# A nanobody against a Bacillales GCN5-related N-acetyltransferase

The nanobody covers a patch of helices, strand and loops on a GCN5-related N-acetyltransferase from Bacillales. Aromatic and aliphatic side chains share this surface with glutamates, arginines and serines.

Target sequence: MKSEYQIRPYQEQDFPAIQRLNAAEGWNQLVRLHDRTKLAWQHSNAAFVVEHAGEVVGYVRGMTDTQVTLYICELLIDAEFRGQGLAQQLFARLHEAYPTTRIEVLASSSSESFYRGQAFRPFYGFRKSFE

Starting nanobody: QVQLVESGGGLVQAGGSLRLSCAASGALSSLALVTWFRQAPGKEREFVAAVNIGGDYTTYLPSVKGRFTISRDNAKNTVYLQMSSLKPEDTAVYYCGGRDDGDGTYSPFPDYWGQGTQVTVSS

Computed backbone of the complex, before any changes:
Amino acid sequence: MKSEYQIRPYQEQDFPAIQRLNAAEGWNQLVRLHDRTKLAWQHSNAAFVVEHAGEVVGYVRGMTDTQVTLYICELLIDAEFRGQGLAQQLFARLHEAYPTTRIEVLASSSSESFYRGQAFRPFYGFRKSFE
Amino acid sequence: QVQLVESGGGLVQAGGSLRLSCAASGALSSLALVTWFRQAPGKEREFVAAVNIGGDYTTYLPSVKGRFTISRDNAKNTVYLQMSSLKPEDTAVYYCGGRDDGDGTYSPFPDYWGQGTQVTVSS
Repeated sequence: MKSEYQIRPYQEQDFPAIQRLNAAEGWNQLVRLHDRTKLAWQHSNAAFVVEHAGEVVGYVRGMTDTQVTLYICELLIDAEFRGQGLAQQLFARLHEAYPTTRIEVLASSSSESFYRGQAFRPFYGFRKSFE
Repeated sequence: QVQLVESGGGLVQAGGSLRLSCAASGALSSLALVTWFRQAPGKEREFVAAVNIGGDYTTYLPSVKGRFTISRDNAKNTVYLQMSSLKPEDTAVYYCGGRDDGDGTYSPFPDYWGQGTQVTVSS
């Protein structure tokens, strides 16, 4: 059976769909800071979307030096489409694009089990906010 | 911490309806996302429906679209799951979950869980 999902690079016309997904997930700061979020996507060099029947249903936005480190800034799968391995496919696509890099991400206590199940090894991270 | 308490479960015949309630101990408006999950015996918890803080974005498991409606009443600190056209395969413990405002950290699971309420649909 042919896969009904396609993973492809982010394009600027996808941004309204990105924001719909962010709003549906309750990522309100990304939605509220619309222009800043759009510029963040524009400046991200490791960004892919998951497309289903012409609709964007998931994404990853990352930054990479292309050689050593790939940092995931956001990852999101539409709740309707979870449990089908789409996040794993996004990780595979990042690896295919930048095979010499290690992938890093900050996780919360509620997301830790997800990343452990994806073979991520836990490390301590710190976030400082100036707001 | 916010506490969530589900109610409204019970025994219902196939084709019937139930309304589940999820009451929050604190201000419901502090939760950016409220989600219903369910767990049938011997199975993993499965996403059912979600509603964002404004109520303007709802998401549903495909098998319940058109039969279930999620809504939130921030004034009453309650989220509802209206279930209609119930089928035996809807039999499960239903859990309400809540998540604080997101910062772009992907988590398929809520930060807070209720205790669950049993829904049993007889054929």

Residues are numbered sequentially along each chain, not by an antibody scheme. All structures and shifts in binding are computed, with no measurement to confirm them.

## A32Q/Y57F/Y106W

Ala32 in CDR1 touches target Gly26, and Tyr57 in CDR2 rests on target Arg20, Ala23 and Ala24. Tyr106 in CDR3 lies against the target's Trp27, Leu75, Leu76, Ile77 and Phe114 and hydrogen-bonds to its Arg82.

Together the changes are predicted to impair binding severely, and no reliable pose emerges. Tryptophan may be too bulky for the tyrosine's site, but the blame cannot be apportioned.

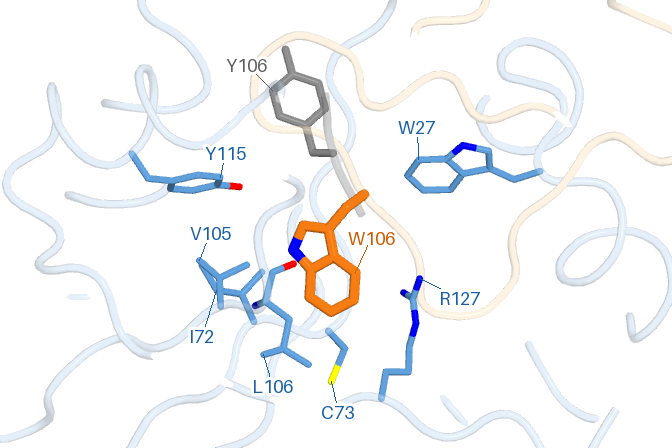
Y106W near target Trp27, Tyr115 and Arg127, with the old side chain gray, the new one orange and target residues blue. The close-ups each come from a single predicted structure, whose polar contacts are dashed; the text counts only contacts that most of the models share.

## T59R/D103A/P110K

Thr59 in CDR2 contacts target Ala79 and Glu80. In CDR3, Asp103 forms a salt bridge with target Arg127, and Pro110 grazes target Ser110.

Computed binding falls far below that of the start. The mutant's placement is uncertain, and added charge, added bulk or a loosened loop could each contribute.

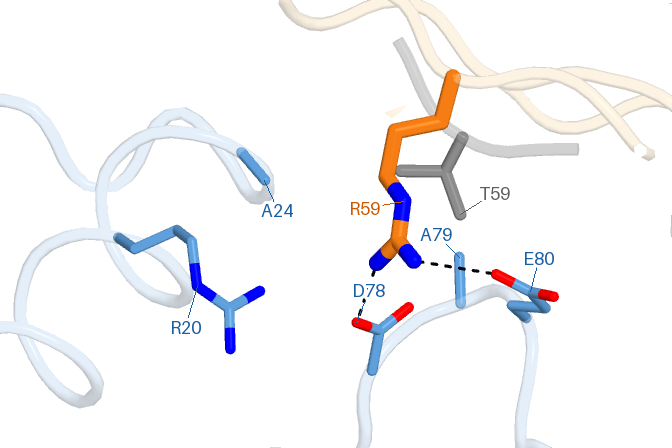
T59R with target Arg20, Ala24, Ala79 and Glu80.

## G104I

Gly104 in CDR3 makes only glancing contact with target Trp27, Leu30, Cys73, Glu74 and Leu75.

Isoleucine is predicted to impair binding, so the start remains the running best. No dependable contacts can be assigned, but branching so close to the backbone may fit poorly here.

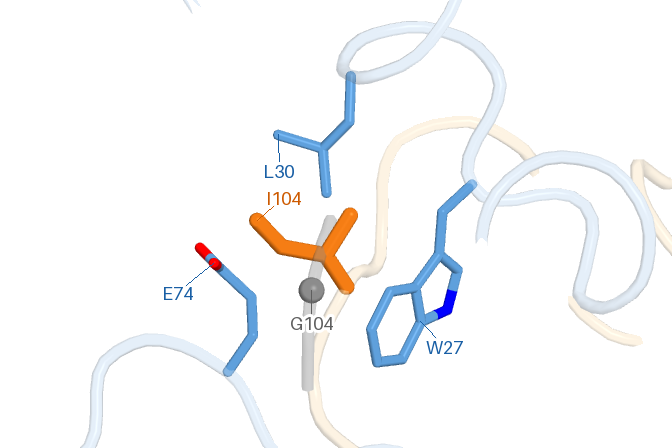
G104I beside target Trp27, Leu30 and Glu74.

## D101P

Asp101 in CDR3 hydrogen-bonds to the backbone and side chain of target Asn28.

Computed binding goes up, and D101P joins the running best. The proline makes no lasting contact itself, but binder Asn52 and Asp103 take up hydrogen bonds to target Asn28, and Asp103 settles against target Trp27. Salt bridges to target Glu80 and Arg127 are lost. Proline probably helps by restricting the loop to a useful shape.

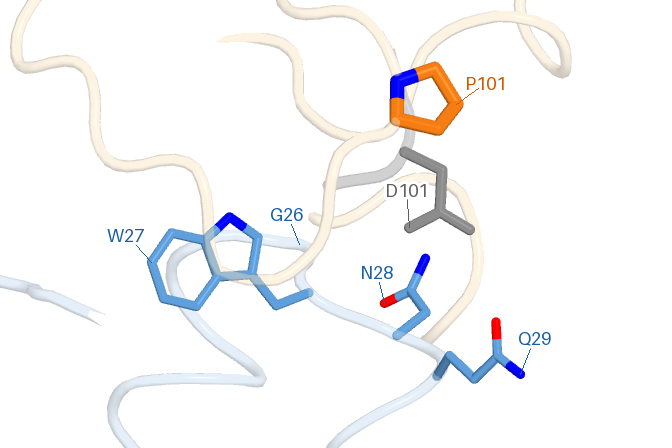
D101P alongside target Gly26 through Gln29.

## S107T

Ser107 in CDR3 hydrogen-bonds to the backbone of target Ser110 and touches target Ser111.

Threonine is predicted to impair binding greatly, leaving no trustworthy pose. Since the hydroxyl is retained, the added methyl group is the likely problem, perhaps through its effect on backbone shape.

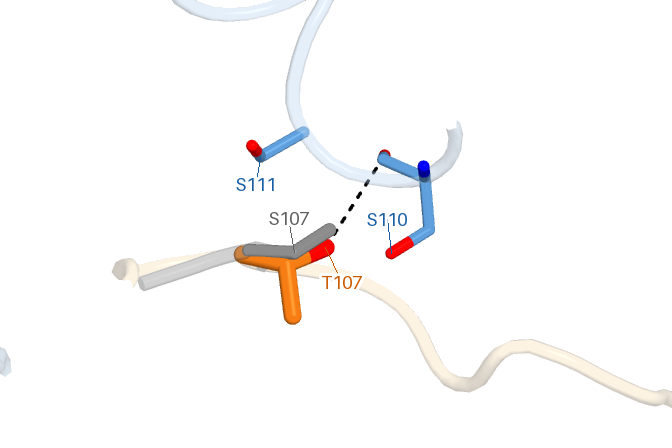
S107T next to target Ser110 and Ser111.

## Y106K

In the running best, binder Tyr106 sits among target Trp27, Leu75, Leu76, Ile77 and Phe114.

With lysine, computed binding drops steeply and the complex is poorly defined. Burying a charge among these nonpolar side chains would presumably be costly.

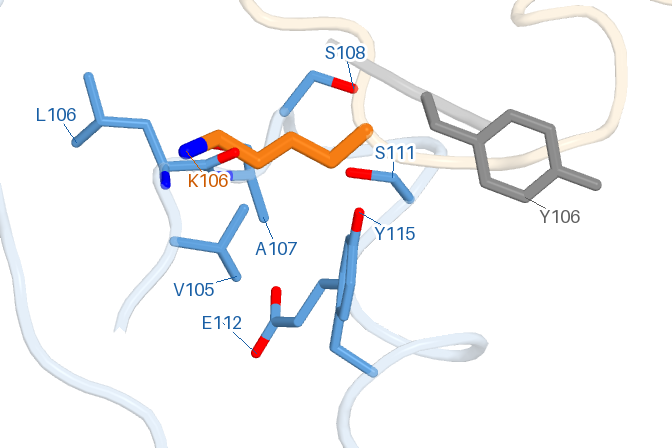
Y106K laid onto the earlier pose, near target Val105 through Ser108 and Tyr115.

## Y106M

Methionine replaces the same binder tyrosine, whose ring meets both aromatic and aliphatic target residues.

Computed binding goes down sharply, with no settled pose. Hydrophobicity alone appears insufficient: taken with tryptophan and lysine, this result suggests a site matched to tyrosine's size and flat shape.

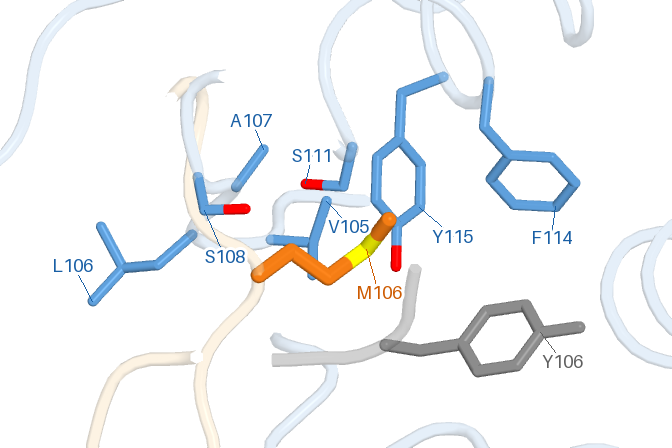
Y106M laid onto the earlier pose, near target Ser111, Phe114 and Tyr115.

## G102Q

Gly102 in CDR3 hydrogen-bonds through its backbone to target Trp27.

The change is predicted to impair binding heavily, and the new contacts are unresolved. The loop may need a backbone conformation here that glycine adopts more easily than glutamine.

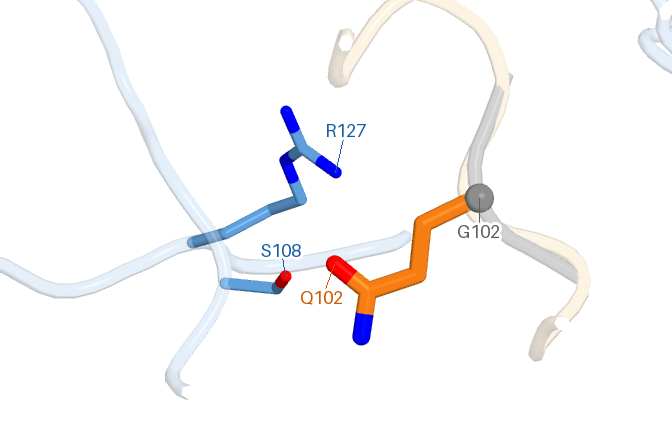
G102Q with target Ser108 and Arg127.

## S107P

Proline replaces binder Ser107, removing a hydroxyl from a residue that touches target Ser111 and hydrogen-bonds to the backbone of target Ser110.

This is predicted to improve binding, and the running best becomes D101P/S107P. The ring lies against target Ser111 and Phe114. Binder Tyr106 gains contact with target Arg82 and a backbone hydrogen bond to target Tyr115, while binder Pro108 trades target Phe114 for Glu25. Binder Asp111 loses its hydrogen bond to target Ser110. Compact nonpolar packing and a stiffer backbone plausibly outweigh the lost polar bonds.

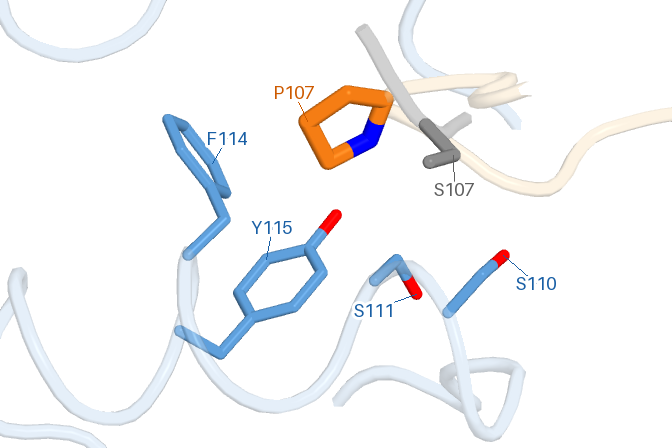
S107P with target Ser110, Ser111, Phe114 and Tyr115.

## P108R

Pro108 in CDR3 now rests against target Glu25 and Arg82.

Arginine sends computed binding far down, and the nanobody cannot be placed reliably. Any attraction to the glutamate may be outweighed by repulsion from target Arg82 and lost rigidity.

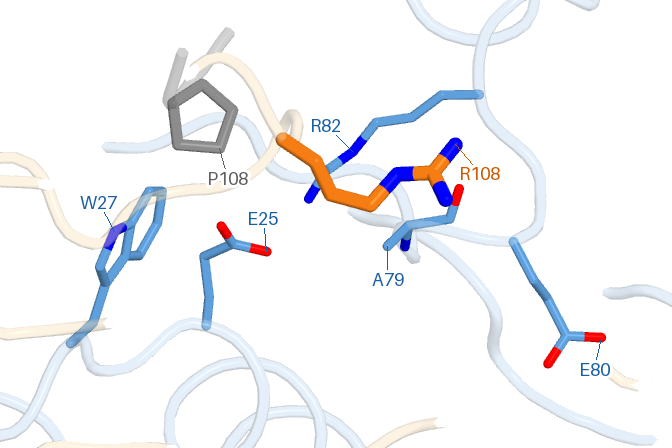
P108R laid onto the earlier pose, near target Glu25, Glu80 and Arg82.

## T59W

Thr59 in CDR2 touches target Ala24 in the running best.

Tryptophan is predicted to impair binding strongly and gives no clear pose. Arginine here was also part of an unfavorable mutant, so room for large side chains may be limited.

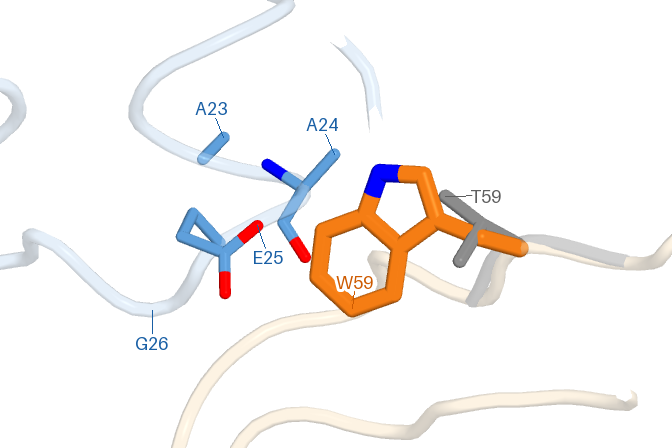
T59W laid onto the earlier pose, beside target Ala23 through Gly26.

## P107Y

The binder's Pro107, nestled against target Ser111 and Phe114, becomes tyrosine.

A large fall in computed binding follows, with an uncertain pose, and proline stays. Considering serine, threonine and proline as well, this position seems to favor a compact residue without a branch at the beta carbon.

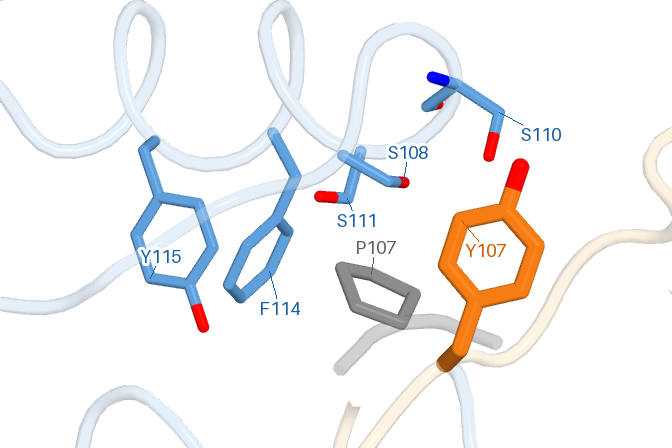
P107Y laid onto the earlier pose, near target Ser111, Phe114 and Tyr115.

## R99T/G104D/T105V

Within CDR3, Arg99 hydrogen-bonds to the backbone of target Glu25, Gly104 brushes target Trp27 and Cys73 through Leu75, and Thr105 contacts target Ala107 and Ser108.

Computed binding goes down by a wide margin, and no convincing complex appears. Aspartate could be repelled by target Glu74, although losing the arginine or the threonine hydroxyl may matter as much.

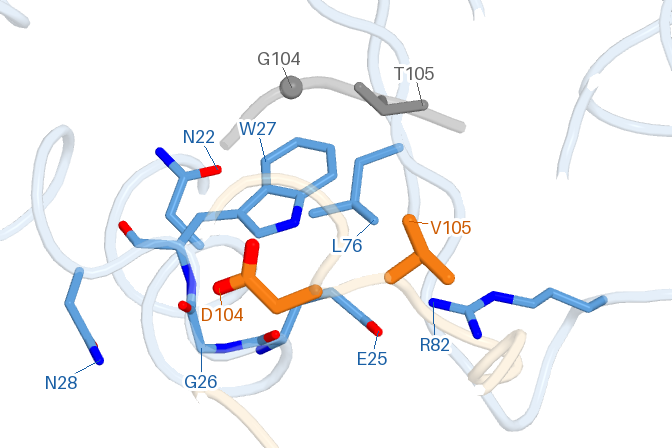
G104D and T105V laid onto the earlier pose, near target Glu25, Trp27 and Arg82.

## Y57E/D103Y/G104R

Binder Tyr57 lies on target Arg20, Ala23 and Ala24. Binder Asp103 touches target Trp27, Gln29 and Leu30, hydrogen-bonding to the backbone of the latter two, while binder Gly104 skims target Trp27 and Cys73 through Leu75.

The combination is predicted to improve binding, and all three changes enter the running best. Arg104 lies along target Trp27 and Leu30 and forms a salt bridge with target Glu74. Tyr103 meets target Arg127, and Glu57 keeps only the contact with target Ala23. Arginine's flexible stem and positive tip may suit this site better than isoleucine or aspartate, but no mutant isolates its contribution.

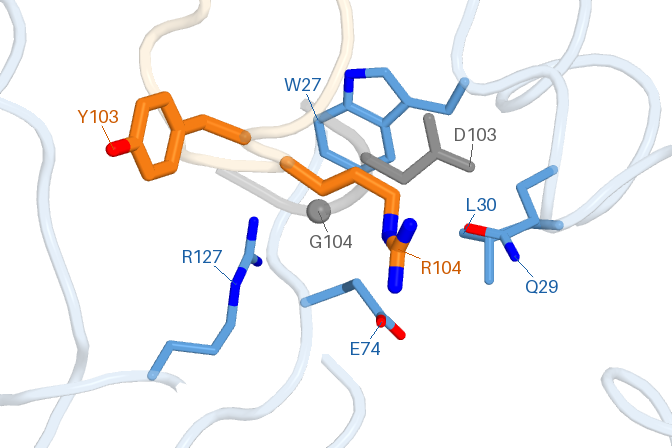
D103Y and G104R, with the old binder laid onto the new pose, near target Trp27, Leu30, Glu74 and Arg127.

## L33F

Leu33 in CDR1 leans on target Glu25.

Phenylalanine is predicted to impair binding severely, so leucine is kept. With no secure pose the cause is unclear, though the ring might crowd the glutamate, which also pairs with binder Arg99.

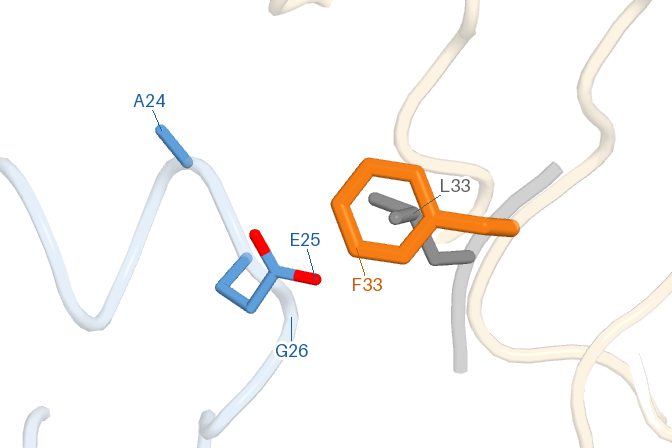
L33F beside target Ala24, Glu25 and Gly26.

## Y57E/D101P/D103Y/G104R/S107P

The best design overall carries these five changes. Its computed binding is far better than that of the start, and its interface is modelled with confidence.

Final nanobody: QVQLVESGGGLVQAGGSLRLSCAASGALSSLALVTWFRQAPGKEREFVAAVNIGGDETTYLPSVKGRFTISRDNAKNTVYLQMSSLKPEDTAVYYCGGRDPGYRTYPPFPDYWGQGTQVTVSS

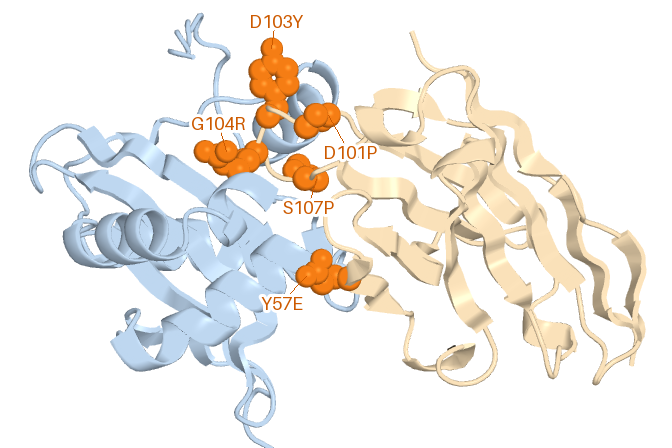
The final complex, with the target pale blue, the binder pale orange and side chains that differ from the start as orange spheres.

## What the target wants from a binder

The predictions favor an interface carried mainly by CDR3. Binder Tyr106 occupies the nonpolar site around target Leu75, Leu76, Ile77 and Phe114. Prolines at binder positions 101, 107 and 108, with glycine at 102, probably hold the loop in shape. Binder Arg99 and Arg104 complement target Glu25 and Glu74, and Tyr103 rests on target Arg127, although Tyr103 and Arg104 are supported only as a set with Glu57.

The predictions disfavor replacing binder Tyr106 with lysine or methionine, Gly102 with glutamine, or Pro108 with arginine. They also argue against isoleucine at 104, threonine or tyrosine at 107, and bulky aromatics at 33 and 59, where leucine and threonine, respectively, fare better.